User: What is the target, and where does the binder sit on it?

Reply: It is a bacterial response regulator with a CheY-like receiver domain and a winged-helix DNA-binding domain, though the sequence may cover just one domain. The site combines a helical stretch with nearby loops. Nothing here is measured: structures and outcomes alike are computed predictions.

User: The target sequence is: MVNLNECFLPLSNLPEVSMESVATKQILIIEDEANLRTVVQTCLETLAGWDVVQASSGQEGLLVAERERPDAILLDVMMPGMDGITFLQKMLANPELQAIPVIFLTAKVELTEPRKFLRLGVRGAIAKPFNPLTLHYQVATTLGWDSELG

The starting design, a 64-residue minibinder, is: MKREFEEEDEELAEEFEEVEEKLSGSDYSSWLPRFLRKLFDEMRRENSPRLRRLLRRLVEAFLR

The predicted pose of the binder on its target:
Amino acid sequence: MVNLNECFLPLSNLPEVSMESVATKQILIIEDEANLRTVVQTCLETLAGWDVVQASSGQEGLLVAERERPDAILLDVMMPGMDGITFLQKMLANPELQAIPVIFLTAKVELTEPRKFLRLGVRGAIAKPFNPLTLHYQVATTLGWDSELG
Amino acid sequence: MKREFEEEDEELAEEFEEVEEKLSGSDYSSWLPRFLRKLFDEMRRENSPRLRRLLRRLVEAFLR
């Protein structure tokens, strides 16, 4: 079990200024816990300048992705109803969505291993609990967006 | 500007307590309230404008 206190690293080390606030990326967060969605959205918007849209289930997430065509999806694979594999299969079956990169949010250490997801097009995985203050760095590094953070 | 700064901190502290009260009655993981409390304490300790802006936006999002 992960020690939650160790996941809250010193906050004083946050970057102070982004000198290059460029075109906004749009992120879809798919997560059934409303308070976590709120924290993720607020932190990504405030710290990275990204636009964030929410979905509370995999089924809603597919509808929102089709409507919004986000630049990336953060998907909680432990949600009730639709598992992450099923979600990815439905995205790959849809030509309008198949190119959108997906990053898993998972409490399972085994799911952070890329070999299990390479055939499904998953770009990476981020362990829960994660530090919302640095989440945007993890996302950008995973997707090759390093210039978006300054 | 310093005087406005101090008044905003007092209002933020009051609103933050309201958020904590709301979260005590919600179905969520236990790490989130601890994260928010640490964020608030760090904002006050470091007097960080960036953390203050983030905390203000979090409080507004929860209180709407």

Taking that as the reference, is the variant with glutamate 42 to histidine and leucine 58 to methionine predicted to lose or gain affinity?

Reply: It is predicted to lose affinity. In the reference, binder Leu58 in helix 3 rests against target Val39 and Thr42, while binder Glu42 in helix 2 makes no lasting contact. The variant cannot be placed with confidence, so neither mutation can be singled out.

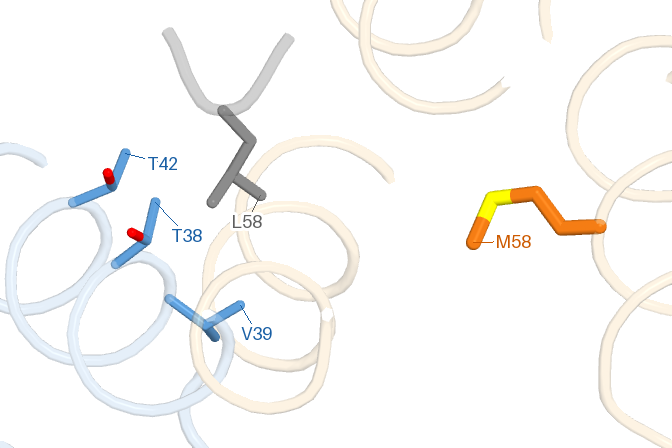
Leucine 58 to methionine, laid onto the earlier pose near target Thr38, Val39 and Thr42, with the old side chain gray, the new one orange and target residues blue. Only one of the repeated predictions is pictured each time, with dashes for its possible hydrogen bonds; some don't hold up in repeat predictions, and the text doesn't count them.

User: Assess the likely effect of lysine 38 to arginine with arginine 57 to tyrosine.

Reply: A loss of affinity is predicted. Binder Arg57 in helix 3 forms a salt bridge with target Glu45 and a hydrogen bond to Thr46; binder Lys38 in helix 2 has no steady partner. Tyrosine cannot make that salt bridge, which may matter, but the mutations come together and the variant's placement is uncertain.

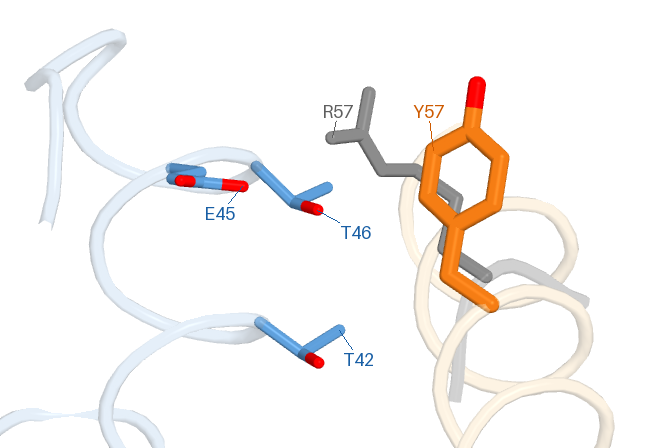
Arginine 57 to tyrosine, with target Thr42, Glu45 and Thr46.

User: Is the variant with tryptophan 31 to aspartate and lysine 38 to glutamine modelled as stronger or weaker?

Reply: Neither; it is predicted to be about on par. Binder Trp31 in helix 2 lies against target Leu36, Pro129 and Pro132. Aspartate gives up those contacts, and binder position 38 stays unengaged. The contacts don't explain why losing so large a ring costs so little.

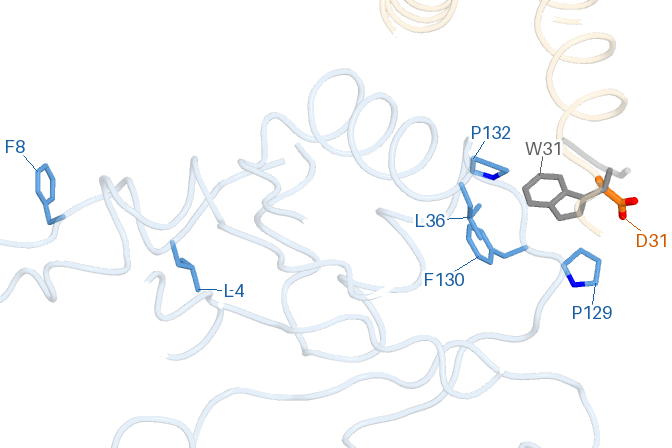
Tryptophan 31 to aspartate, with target Leu36, Pro129, Phe130 and Pro132.

User: Does arginine 50 to methionine lose or gain predicted affinity?

Reply: It gains a great deal in the prediction and becomes the reference. Binder Arg50 in helix 3 touches target Leu47 and hydrogen-bonds to its backbone. Methionine drops the bond, stays against Leu47 and reaches target Glu16. An uncharged, greasy side chain probably suits that leucine better. Binder Trp31 also trades target Pro129 for Val2 and Glu33, so the change is not purely local.

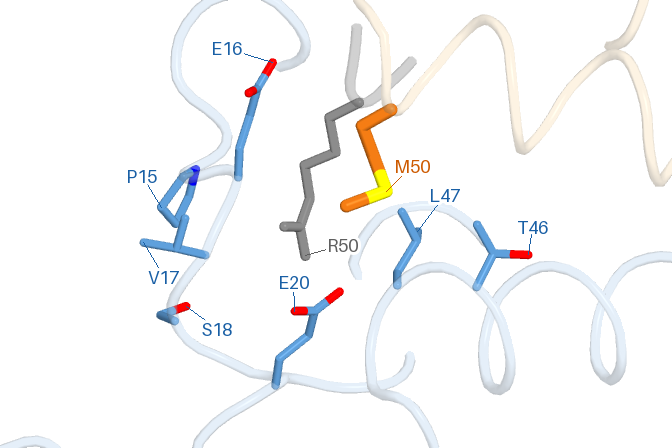
Arginine 50 to methionine, with target Glu16, Thr46 and Leu47.

User: Assess phenylalanine 62 to glutamate.

Reply: It is expected to lose affinity. Binder Phe62, near the end of helix 3, covers target Asn35, Thr38 and Val39, whereas glutamate only grazes Asn35. A charged side chain is probably a poor cover for the methyl groups of threonine and valine.

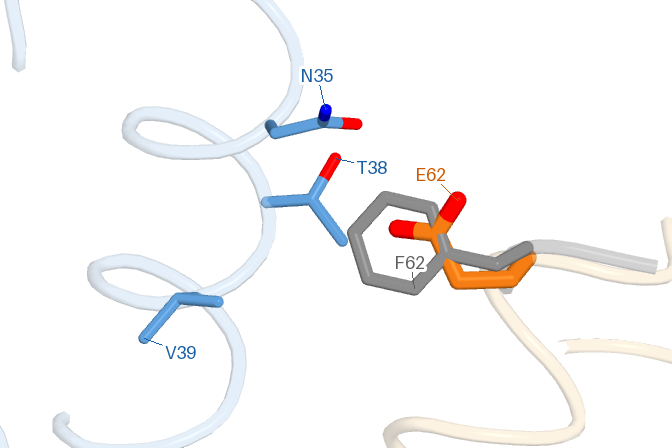
Phenylalanine 62 to glutamate, with target Asn35, Thr38 and Val39.

User: Is phenylalanine 62 to histidine predicted to be stronger or weaker?

Reply: Much weaker, by the prediction. Histidine keeps target Asn35 and Thr38 and adds a hydrogen bond to Asn35, but it loses Val39 and the binder shifts. The new bond apparently cannot compensate for a smaller, more polar ring.

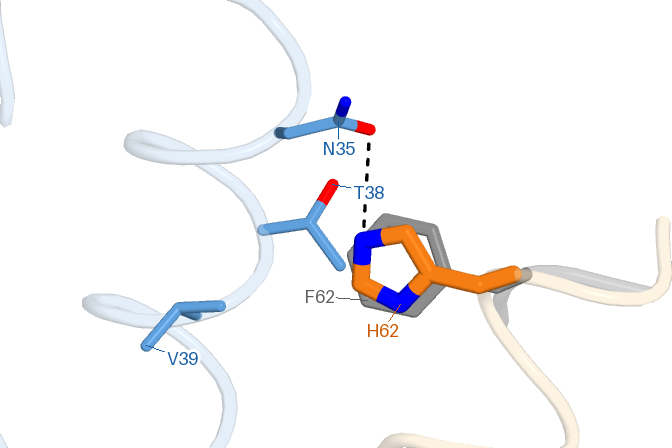
Phenylalanine 62 to histidine, with target Asn35, Thr38 and Val39.

User: Does leucine 32 to isoleucine with leucine 39 to valine lose or gain predicted affinity?

Reply: Neither is predicted, so the reference stays. Both sit in helix 2. Binder Leu32 touches target Asn35, and isoleucine adds Leu36 and Val39. Binder position 39 goes from brushing target Phe8 to brushing Leu133. As the binder resettles, its Trp31 leaves target Val2 and Glu33 for Pro129 and Pro132, so gains and losses may cancel.

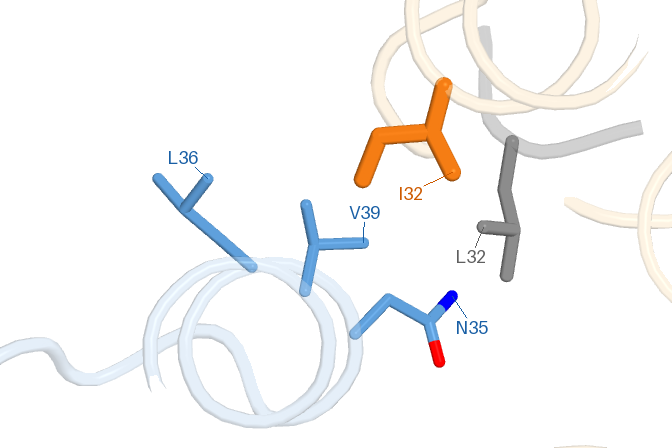
Leucine 32 to isoleucine, with target Asn35, Leu36 and Val39.

User: Assess leucine 39 to methionine with glutamate 42 to proline.

Reply: Affinity is predicted to fall. In a shifted pose, binder Met39 reaches target Leu133, but Pro42 loses the contact that glutamate makes with target Leu11 in the current reference. Proline lacks a backbone hydrogen-bond donor and may distort helix 2, though its effect is not isolated.

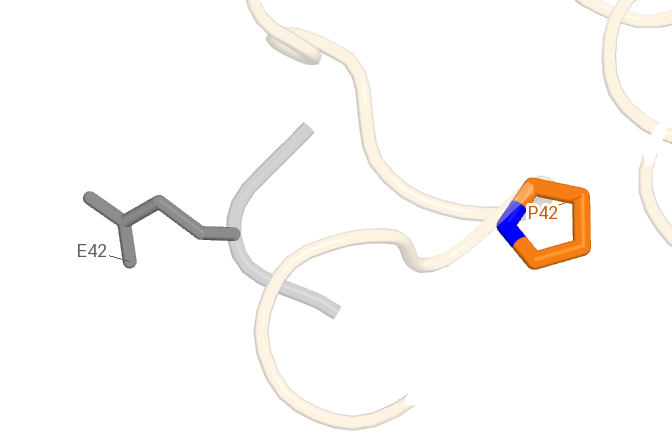
Glutamate 42 to proline, with the old binder laid onto the new pose and no target residue close enough to draw.

User: Is aspartate 27 to proline modelled as stronger or weaker?

Reply: It is predicted to be much weaker. Binder position 27, in the loop between helices 1 and 2, has no lasting target contact as either residue. Nearby, binder Trp31 loses target Val2 and Glu33, while binder Tyr28 and Ser29 pick up Glu33. Proline may reshape the loop, but these exchanges don't explain the size of the drop.

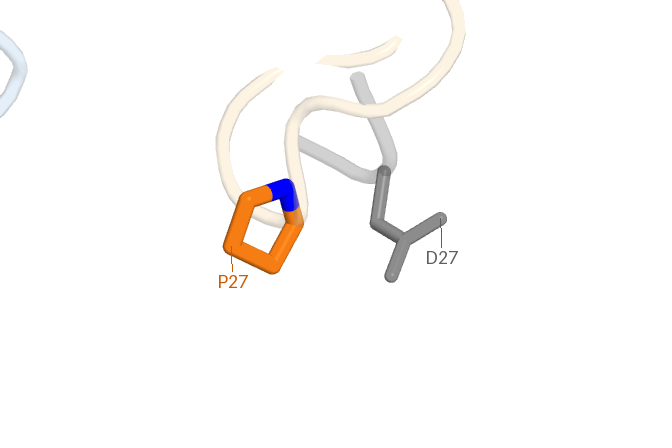
Aspartate 27 to proline, with no target residue close enough to draw.

User: Does leucine 58 to isoleucine lose or gain predicted affinity?

Reply: It loses affinity in the prediction. Binder Leu58 spans target Val39 and Thr42; isoleucine keeps only Thr42, and the pose moves. Since the methionine variant also fared worse, albeit with a second mutation, leucine's shape may matter here beyond its greasiness.

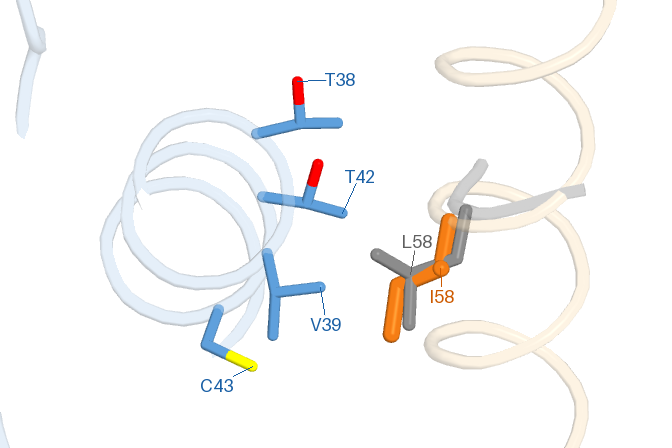
Leucine 58 to isoleucine, with target Thr38, Val39, Thr42 and Cys43.

User: Assess leucine 39 to tyrosine with phenylalanine 62 to tyrosine.

Reply: A large loss of affinity is predicted. In the reference, binder Leu39 only skims target Phe8, while binder Phe62 covers target Asn35, Thr38 and Val39. Both mutations add bulk and a hydroxyl, but no reliable pose emerges to show which causes trouble.

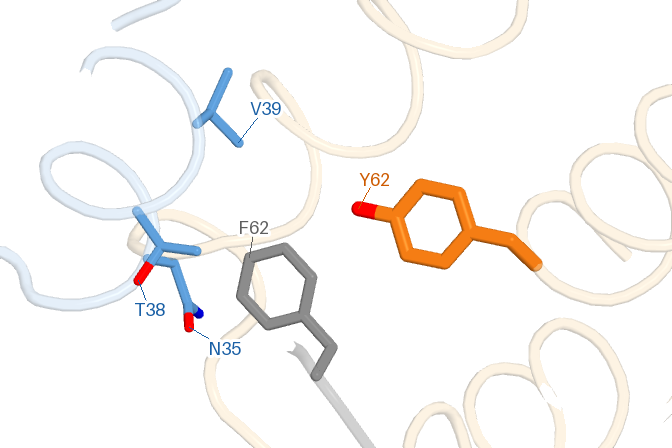
Phenylalanine 62 to tyrosine, laid onto the earlier pose near target Asn35, Thr38 and Val39.

User: Is phenylalanine 62 to tyrosine alone predicted to be stronger or weaker?

Reply: Neither; it is modelled about on par, and the reference stays. That points to binder Tyr39, alone or in combination, in the previous round. Tyr62 touches target Asn35 and Thr38, hydrogen-bonds to Asn35 and loses Val39. Histidine has the same partners, so contacts don't explain their difference; the larger, less polar six-membered ring may be what counts.

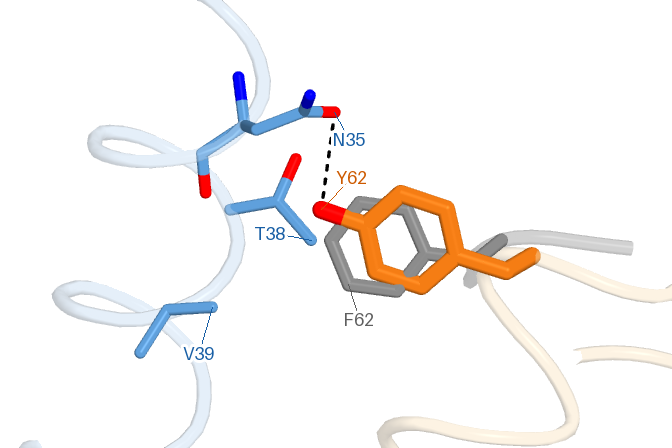
Phenylalanine 62 to tyrosine, with target Asn35, Thr38 and Val39.

User: Does phenylalanine 35 to glutamine with leucine 39 to valine lose or gain predicted affinity?

Reply: It is predicted to gain, and both mutations enter the reference. Binder Phe35 in helix 2 touches target Phe8, Val39, Pro132 and Leu133; glutamine keeps only Pro132. The binder shifts, seating its Val39 on target Pro132 and Leu133 and its Trp31 on target Lys128 and Pro129. Less bulk may let helix 2 settle against this loop. Neither mutation earns sole credit, and the earlier pairing with valine brought no gain.

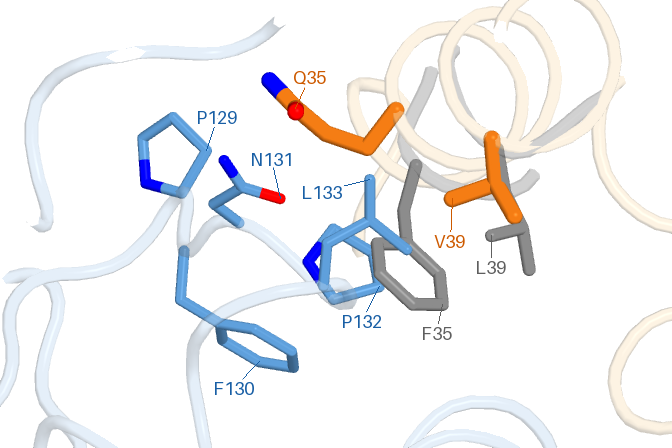
Phenylalanine 35 to glutamine and leucine 39 to valine, with the old binder laid onto the new pose near target Pro129, Pro132 and Leu133.

User: Assess leucine 32 to tyrosine.

Reply: It is expected to lose much affinity. Binder Leu32 now lies against target Leu36 and Val39. Tyrosine trades Val39 for Asn35, and binder Ser29 loses its hydrogen bond to target Glu33. The ring is probably too bulky for a spot where isoleucine was tolerated in an earlier pair.

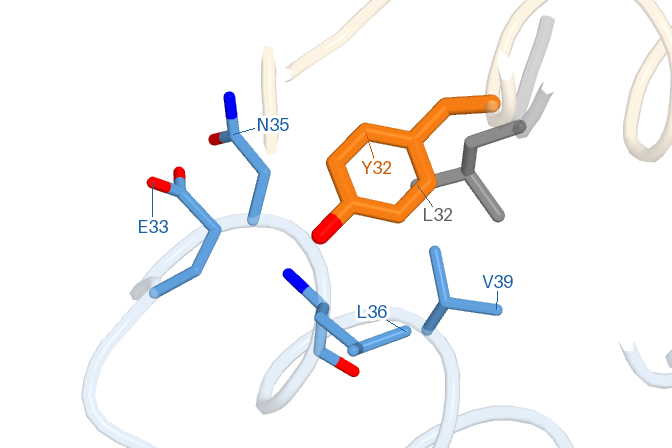
Leucine 32 to tyrosine, with target Glu33, Asn35, Leu36 and Val39.

User: Is leucine 23 to glutamate with serine 29 to threonine modelled as stronger or weaker?

Reply: It is predicted to be much weaker. Binder position 23 in helix 1 swaps packing against target Asn35 for a hydrogen bond. Binder position 29 in the loop does the reverse with target Glu33, losing its bond. That loss, or a new negative charge near Glu33, could be responsible; the two are not separated.

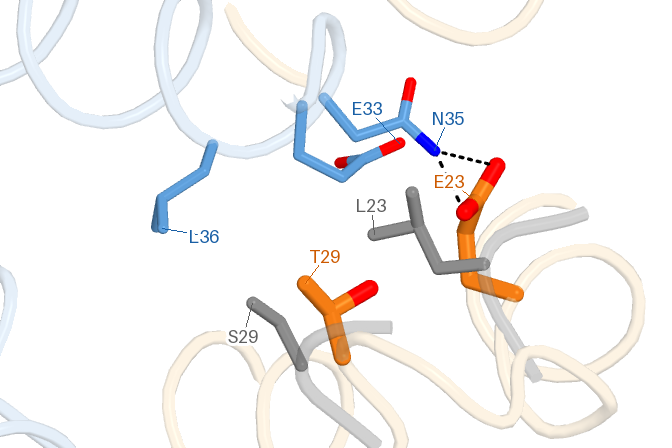
Serine 29 to threonine and leucine 23 to glutamate, with target Glu33, Asn35 and Leu36.

User: Does glutamine 35 to phenylalanine with methionine 50 to lysine lose or gain predicted affinity?

Reply: It loses heavily in the prediction. Binder position 35 touches target Pro132 either way. Binder Met50 now contacts target Thr46 and Leu47, and lysine keeps only Leu47. Helix 2 also loses contacts with target Leu36, Val39 and Lys128. Restored bulk at 35 and restored charge at 50 are both plausible causes.

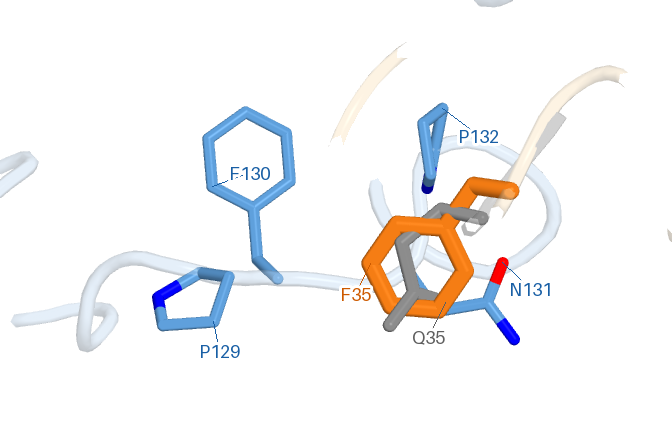
Glutamine 35 to phenylalanine, with target Pro129, Phe130, Asn131 and Pro132.

User: Assess aspartate 27 to proline with methionine 50 to isoleucine.

Reply: It is predicted to gain affinity, and both mutations enter the reference. Binder Pro27 now rests against target Glu33, where aspartate has no steady contact. Binder Ile50 keeps methionine's partners, target Thr46 and Leu47, and stays nonpolar. Proline alone did badly in an earlier reference, so its effect may depend on the pose, or isoleucine may outweigh it.

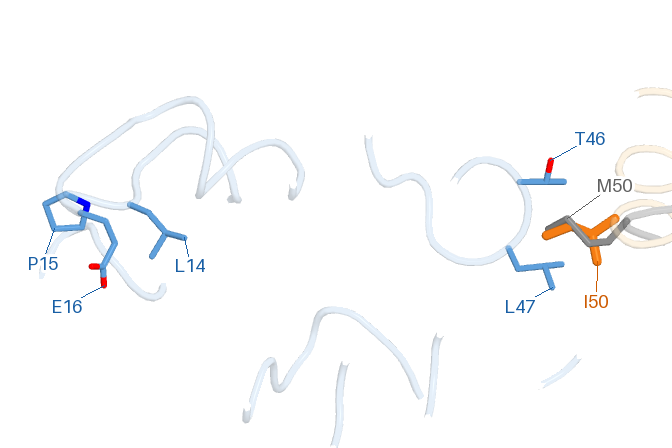
Methionine 50 to isoleucine, with target Glu16, Thr46 and Leu47.

User: Which design is best overall?

Reply: That one, which is predicted to bind far better than the start, with a confidently modelled interface. It carries aspartate 27 to proline, phenylalanine 35 to glutamine, leucine 39 to valine and arginine 50 to isoleucine.

Its sequence is: MKREFEEEDEELAEEFEEVEEKLSGSPYSSWLPRQLRKVFDEMRRENSPILRRLLRRLVEAFLR

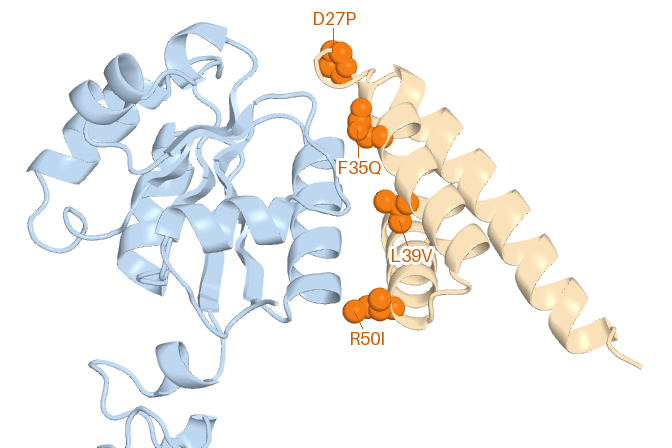
The final complex, with the target pale blue, the binder pale orange and side chains that differ from the start as orange spheres.

User: What does this target want from a binder?

Reply: The predictions favor mostly nonpolar side chains along the target helix. In binder helix 3, that means methionine or isoleucine at 50 against target Leu47, leucine at 58 over target Val39 and Thr42, and phenylalanine or tyrosine at 62 by target Asn35 and Thr38. Binder Leu54 sits centrally but is never varied, and binder Arg57 hydrogen-bonds to target Thr46.

In helix 2, they favor an aliphatic residue at 32 and the pairing of Gln35 with Val39 against target Pro132 and Leu133. Binder Trp31 lies against the same target loop, though it seems dispensable in the starting design. Binder Ser29 supplies a hydrogen bond to target Glu33.

They disfavor positive charge at binder position 50, glutamate or histidine at 62, isoleucine at 58 and tyrosine at 32. Tyrosine at 39, proline at 42 and glutamate at 23 are suspect, though seen only in pairs, and proline at 27 fares well only in the later design alongside Ile50.